# Reading a nanobody interface through its substitutions

The target is a DUF2493 domain-containing protein.

Target sequence: MKIAVIGSRTFDDAKFLSETLDAHNISLLISGGASGADALAEQYAHQKGVKTHIIKPDYKRFGRGATFVRNKEIVLSSEMLIAFWDGKSKGTQYTIEMARTHNVKVQVKYF

Starting nanobody, with residues numbered sequentially: QVQLQESGGGLVQAGDSLRLSCAASGRTFRNRVMGWFRQAPGKEREFVAASVSKTFYADSVKGRFTISRNNAKNTVYLQMNSLKPEDTAVYYCVAARYVDEVTGLLDSRVDYWGQGTQVTVSS

Backbone model:
């Protein structure tokens, strides 16, 4: 299954992330290359030998809209999105909403 | 070391209301998941409600129970309305780090348990 991991930059619990992802058979881990949840997911994939697809914002091409374009690409590339969300960060909120609008399966872990 | 102390339990009649309180001592729980579990005699502990940035409820209590919190006092409350004999249980205040949007708070994810307060609802 192609799984995207998103979440708040304040998420710092590698053990909980590993336990969450261990429940899935992951063929491709998709990440935005940010700190927090993204970074921990990339570390998880490295340790487990899971293939990754890291989609970073292209600020040179898209300017201030780069993160929105990148987040849409993450959603459209995935079969499932797992979010580690503080319930407050707007970037994570908008990406969750976009995934639901595009009928991508979503799991949200509030912290 | 964190301690959770419940209060407000007791004996009531079906249809009555009751408010449980839980005071946390030690560290602040300002950004922690706080919640309630209950255990009826001979049954497993079950999730009742949780509060973090939003609130979560077990289906059996939706519309009847309301969780709230006062972060300044490190206190969480459970307002229980329209009580039924099936609500008879020991109610435990809990603290955790995470809650799932769909499954709520799992027993295995609880970091701290209160001692419990008895709620008995007679018909």

Every structure and every effect on binding described here is a computed prediction, and none has been measured.

## Design 1

Should we consider Ser53Leu + Glu101Tyr a downgrade from the starting design?

Result: Yes, a predicted downgrade. In the starting binder, Ser53 in CDR2 rests against target Gly87. Glu101 in CDR3 forms a salt bridge with target Arg100, pairs backbone to backbone with target Val108, and lies against Val108 and Tyr110. The variant cannot be placed reliably. Tyrosine gives up the charge and leucine adds bulk, so either could be responsible. The starting design remains the current lead.

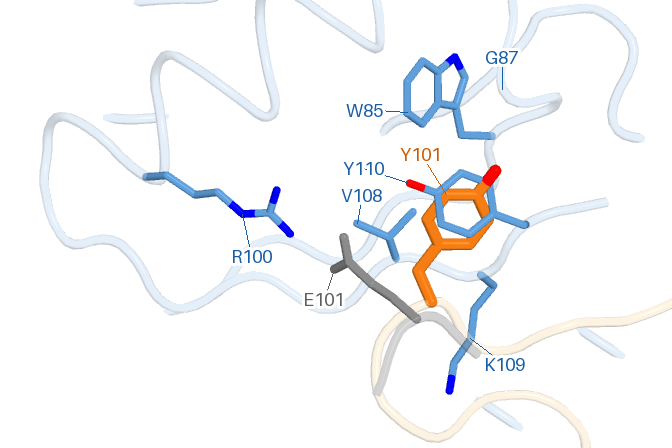
Glu101Tyr near target Arg100, Val108 and Tyr110, with the variant laid onto the earlier pose (old side chain gray, new orange, target residues blue). In every panel, a dashed line is a polar contact in that particular model; a bond that most other predictions lack is treated as absent in the text.

## Design 2

After Phe29Ser + Tyr98Ile, does the binder hold the target more or less avidly?

Result: More avidly, the prediction suggests. Binder position 29 in CDR1 has no lasting contact either way. In CDR3, Tyr98 lies among target Phe11, Phe16 and Phe111 and hydrogen-bonds to Asp13. Isoleucine gives up Asp13, keeps the phenylalanines and adds target Lys109. A compact hydrophobic side chain may suit this aromatic patch, although Ser29 could contribute indirectly. Both substitutions pass into the current lead.

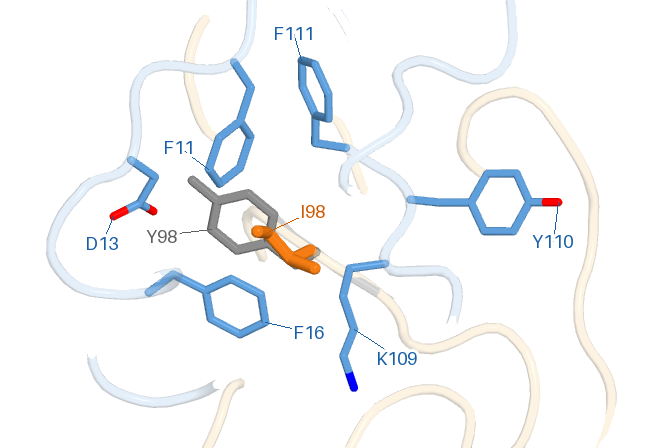
Tyr98Ile with target Phe11, Asp13, Phe16, Lys109 and Phe111.

## Design 3

Glu101Asn + Arg109Asn: good idea or bad idea for binding?

Result: Bad idea; predicted binding drops sharply. Binder Arg109, in CDR3, normally leans on target Phe16 and forms a salt bridge with Glu19 on the same helix. Asparagine is short and neutral, so it can replace neither that bridge nor the one from binder Glu101 to target Arg100. Losing both may explain why no dependable binding arrangement emerges.

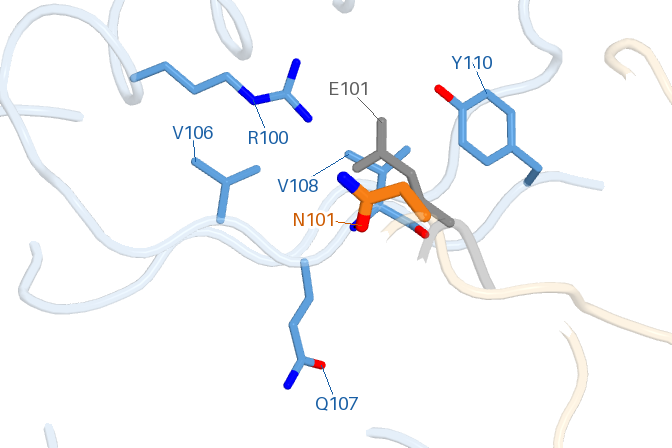
Glu101Asn beside target Arg100, Val108 and Tyr110.

## Design 4

Would we anticipate that Lys54His + Ile98Thr binds less well than the current lead?

Result: No, comparable binding is predicted. In CDR2, His54 keeps the lysine's contact with target Tyr110 and adds Gly87. Binder Thr98, smaller and more polar than isoleucine, holds on to target Phe16 and Phe111 but loses Phe11 and Lys109. A gain may offset a loss, or both changes may matter little. Neither is carried forward.

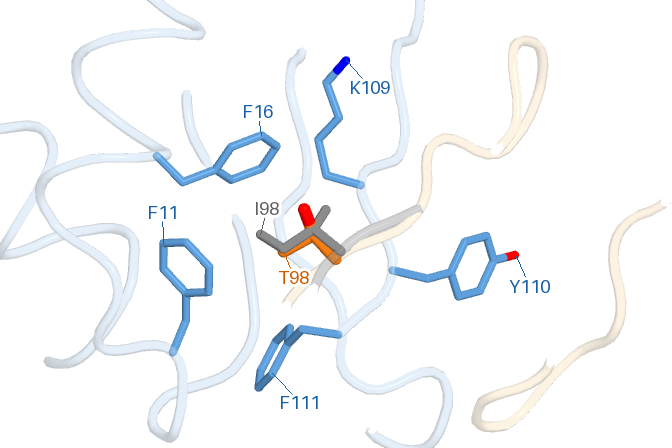
Ile98Thr with target Phe11, Phe16, Lys109 and Phe111.

## Design 5

Is binding lost with Met34Arg + Val99Leu?

Result: No, it is predicted to improve. Binder position 34 in CDR1 makes no persistent contact before or after. In CDR3, Leu99 preserves the valine's backbone hydrogen bond with target Tyr110, and now also nestles against that residue. Binder Val52 joins it there. Better hydrophobic coverage of the tyrosine is a plausible explanation, though Arg34 is not tested separately. Both substitutions join the current lead.

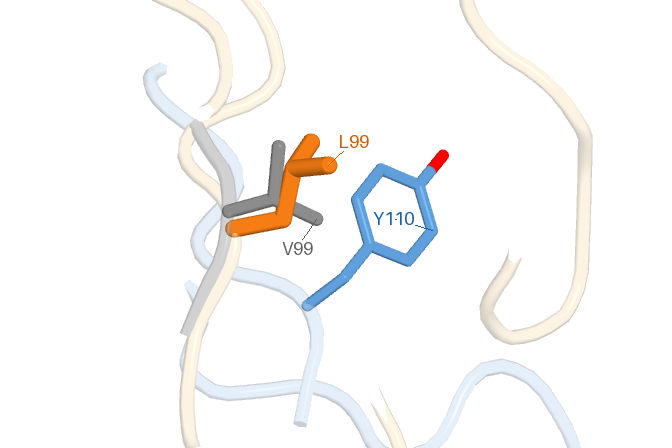
Val99Leu next to target Tyr110.

## Design 6

How does Arg30Pro + Arg97Gly stack up against the current lead?

Result: Far behind it in predicted binding. In the current lead, Arg30 in CDR1 and Arg97 in CDR3 form salt bridges with target Asp12 and Asp13, respectively. Pro30 has no lasting contact, and Gly97 only grazes target Tyr110 and Phe111. Binder Arg32 also loses its hydrogen bond to the target Phe111 backbone. Binder Glu101 gains one to target Tyr110, apparently too little to make up for leaving the acidic loop without its partners.

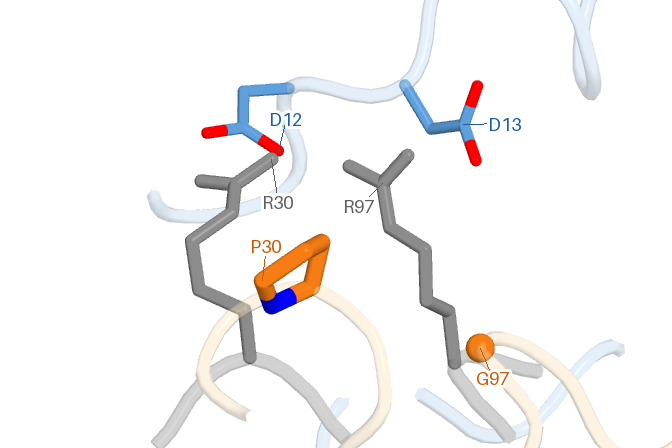
Arg97Gly and Arg30Pro near target Asp12 and Asp13.

## Design 7

Does Arg32Lys + Ile98Val count as a downgrade from the current lead?

Result: Yes, a downgrade is predicted. Binder Arg32 in CDR1 hydrogen-bonds to the target Phe111 backbone, despite sitting near the like charge of target Lys88. Lysine keeps the charge but makes no stable contact, perhaps for want of arginine's reach and broad hydrogen-bonding group. Binder Val98 retains target Phe16 but loses Phe11, and binder Leu99 no longer nestles against target Tyr110. Even conservative substitutions can thin an interface.

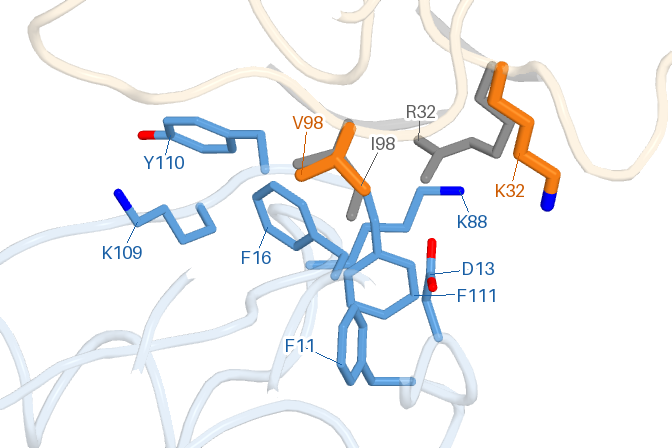
Ile98Val and Arg32Lys with target Phe11, Phe16, Lys88 and Phe111.

## Design 8

With Phe56Tyr + Leu99Lys, does the nanobody bind more or less avidly?

Result: Much less avidly, according to the prediction. Binder Phe56 in CDR2 and Leu99 both lie against target Tyr110. The substitutions bring a hydroxyl and a positive charge into this hydrophobic cluster, close to target Lys109. The charge seems the harsher change, but the variant has no trustworthy placement from which to judge.

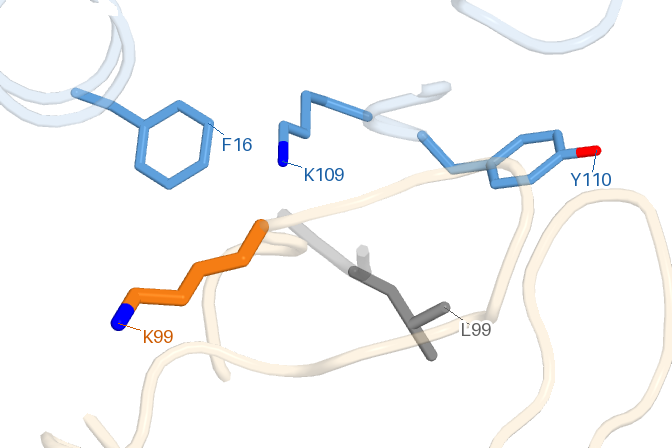
Leu99Lys near target Lys109 and Tyr110, with the variant laid onto the earlier pose.

## Design 9

What about Lys54Pro + Val102Glu: good idea or bad idea?

Result: Good idea; predicted affinity rises substantially. Binder Pro54 touches target Tyr110, as the lysine did, and its neighbor Ser53 gains a hydrogen bond to the target Gly87 backbone. In CDR3, Glu102 brushes target Gln107, whereas the valine had no regular partner. Proline may hold CDR2 in a useful shape. Both substitutions also make the binder less positive, which might suit a site bearing target Lys88, Arg100 and Lys109. The pair is carried forward.

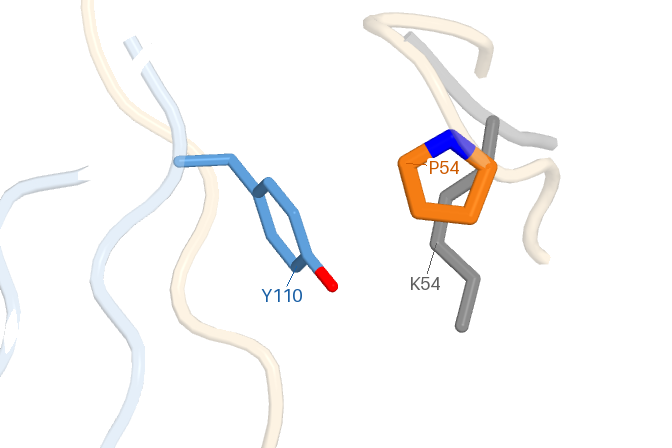
Lys54Pro beside target Tyr110.

## Design 10

Would we expect Glu101Ile + Arg109Ser to bind less well than the current lead?

Result: Yes, far weaker binding is expected. Isoleucine could in principle lie against target Val108 and Tyr110, but it has no charge for target Arg100. Serine is too short and lacks the charge to stand in for binder Arg109 at target Phe16 and Glu19. As in Design 3, removing these salt bridges together leaves the binder's position uncertain.

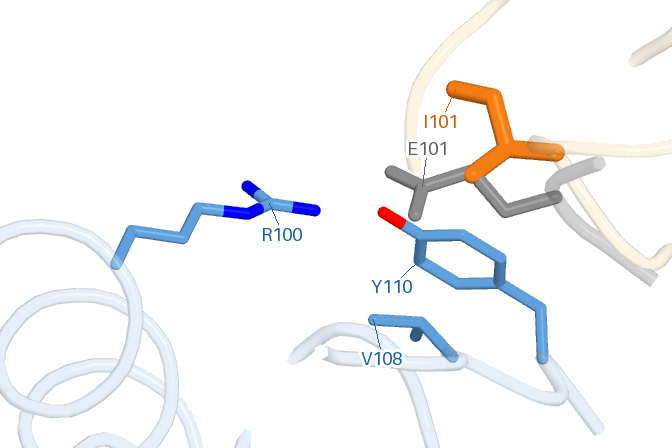
Glu101Ile with target Arg100, Val108 and Tyr110.

## Design 11

Is binding lost with Arg32Trp + Asp100Met?

Result: Yes, predicted binding declines steeply. In the current lead, binder Arg32 hydrogen-bonds to the backbones of target Asp86 and Phe111 and rests against Phe111. Binder Asp100, in CDR3, forms a salt bridge with target Lys109. Tryptophan is poorly suited to spanning those backbone groups, and methionine cannot pair with a charge. No reliable complex is modelled, and either loss could be the cause.

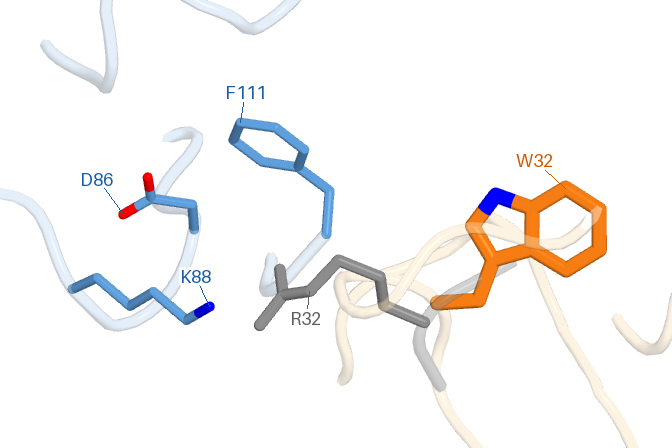
Arg32Trp near target Asp86, Lys88 and Phe111, with the variant laid onto the earlier pose.

## Design 12

Where does Arg32Leu + Arg109Asn stand against the current lead?

Result: Far behind, in the prediction. Neither new side chain keeps a lasting contact. Binder Leu32 cannot donate side-chain hydrogen bonds to target Asp86 and Phe111, and binder Asn109 lets go of target Phe16 and Glu19. The salt bridge from binder Arg30 to target Asp12 also disappears. Easing the repulsion with target Lys88 seems a poor trade for these losses.

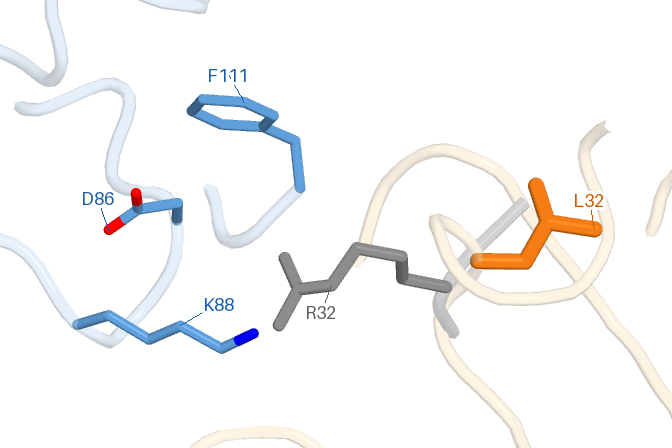
Arg32Leu with target Asp86, Lys88 and Phe111.

## Design 13

Should we regard Arg30Lys + Ser53Trp as a downgrade?

Result: Yes, a large predicted downgrade. Binder Lys30 keeps the salt bridge with target Asp12, which turns suspicion toward position 53. Tryptophan there touches target Trp85, Gly87 and Tyr110, but forfeits the serine's hydrogen bond to the Gly87 backbone. Elsewhere, binder Glu102 settles against target Gln107 while binder Ile98 leaves target Phe111. The bulky ring may be shifting the binder, so added contact need not mean a better fit.

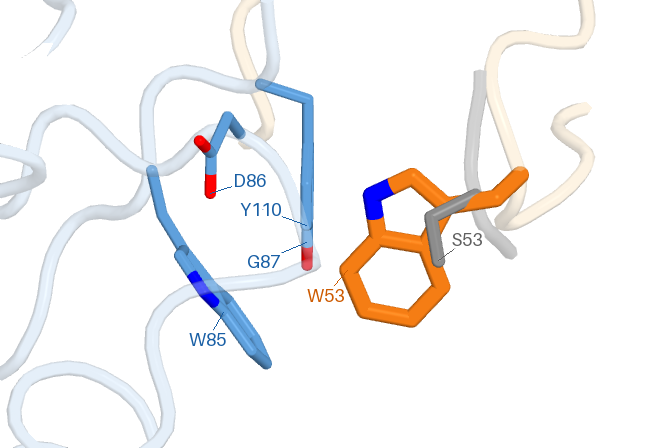
Ser53Trp among target Trp85, Asp86, Gly87 and Tyr110.

## Design 14

After Arg97Ser + Leu99Ser, is the target bound more or less avidly?

Result: Far less avidly, the modelling suggests. Serine at binder position 97 cannot form the salt bridge with target Asp13. At 99 it could still offer a backbone hydrogen bond, but little hydrophobic surface for target Tyr110. The variant finds no convincing placement, plausibly because CDR3 loses charge pairing and nonpolar contact at once.

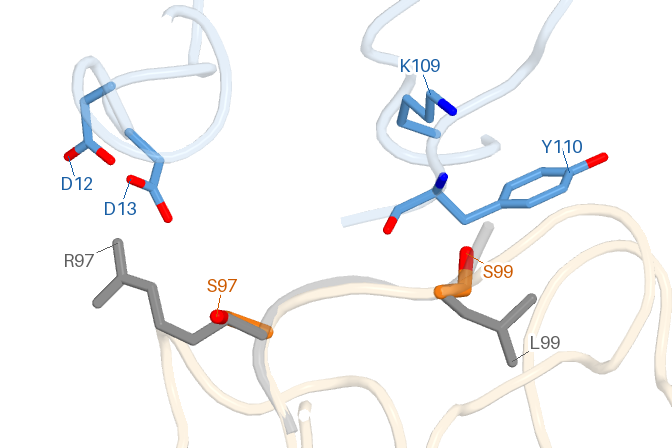
Leu99Ser and Arg97Ser near target Asp13, Lys109 and Tyr110, with the variant laid onto the earlier pose.

## Design 15

Leu99Val + Glu101Ile: good idea or bad idea for binding?

Result: Bad idea; predicted binding falls a long way. The modelled complex is too uncertain to assign contacts. Valine at binder position 99 supported the backbone bond to target Tyr110 in earlier leads, so the likelier cause is the loss of binder Glu101 and its salt bridge with target Arg100. Binder Arg109 is present this time and does not rescue the design.

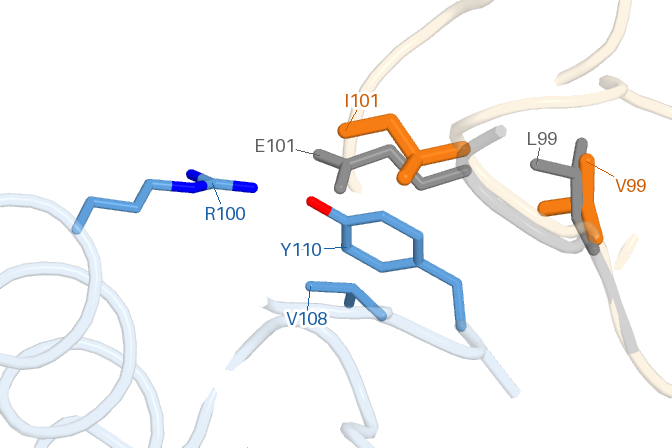
Glu101Ile and Leu99Val with target Arg100, Val108 and Tyr110.

## Design 16

Would we anticipate weaker binding from Asn31Asp + Pro54Lys?

Result: Yes, weaker binding is predicted. Binder position 31 in CDR1 has no regular contact in either form. Binder Lys54 still touches target Tyr110, and binder Glu101 gains a hydrogen bond to it, but the bond from binder Ser53 to target Gly87 vanishes. That bond arrived with proline in Design 9 and now leaves with it. This supports a shaping role for Pro54, without ruling out an effect of Asp31.

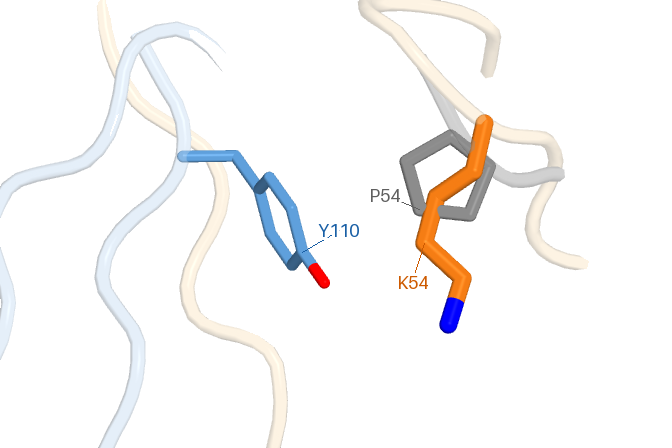
Pro54Lys beside target Tyr110.

## Design 17

Is binding lost with Arg30His + Arg97Tyr?

Result: Yes, predicted binding declines. Binder His30 gives up the salt bridge with target Asp12 and only skims Asp13. Binder Tyr97 loses the bridge with target Asp13 but lies against Asp13, Phe16 and Phe111. This aromatic contact may explain why the drop is milder than in Design 6, although the comparison is with a different lead.

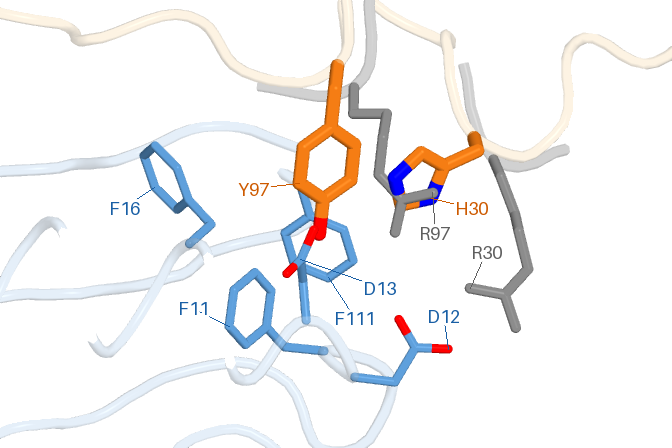
Arg97Tyr and Arg30His with target Asp12, Asp13, Phe16 and Phe111.

## What this target wants

The best design overall is Design 9, which carries Phe29Ser + Met34Arg + Lys54Pro + Tyr98Ile + Val99Leu + Val102Glu. It is predicted to bind far better than the starting nanobody, through a confidently modelled interface.

Final sequence: QVQLQESGGGLVQAGDSLRLSCAASGRTSRNRVRGWFRQAPGKEREFVAASVSPTFYADSVKGRFTISRNNAKNTVYLQMNSLKPEDTAVYYCVAARILDEETGLLDSRVDYWGQGTQVTVSS

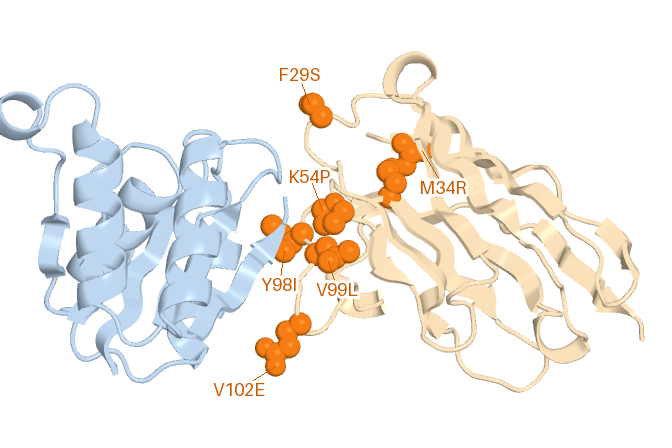
The final complex, with the target pale blue, the binder pale orange and side chains that differ from the start as orange spheres.

The predictions favor a CDR3 that runs along the target's last strand, with binder positions 99 and 101 pairing backbone to backbone with target Tyr110 and Val108. They favor nonpolar side chains around the target's aromatic residues: binder Val52, Pro54, Phe56 and Leu99 around Tyr110, and Ile98 against Phe16 and Phe111. Position 98 appears to have some latitude, since a design with threonine holds level.

Around this core, they favor matched charges. Binder Asp100 and Glu101 meet target Lys109 and Arg100, while binder Arg30, Arg97 and Arg109 meet target Asp12, Asp13 and Glu19. Target backbone groups call for hydrogen-bonding partners: binder Arg32 for Asp86 and Phe111, and a small Ser53, apparently steadied by Pro54, for Gly87.

The predictions disfavor neutralizing those charges, replacing binder Arg32, adding bulk at 53, or putting a polar or charged side chain at 99. Because every design changes two positions, these preferences are inferences from pairs, and the roles of binder Ser29, Arg34 and Glu102 remain unresolved.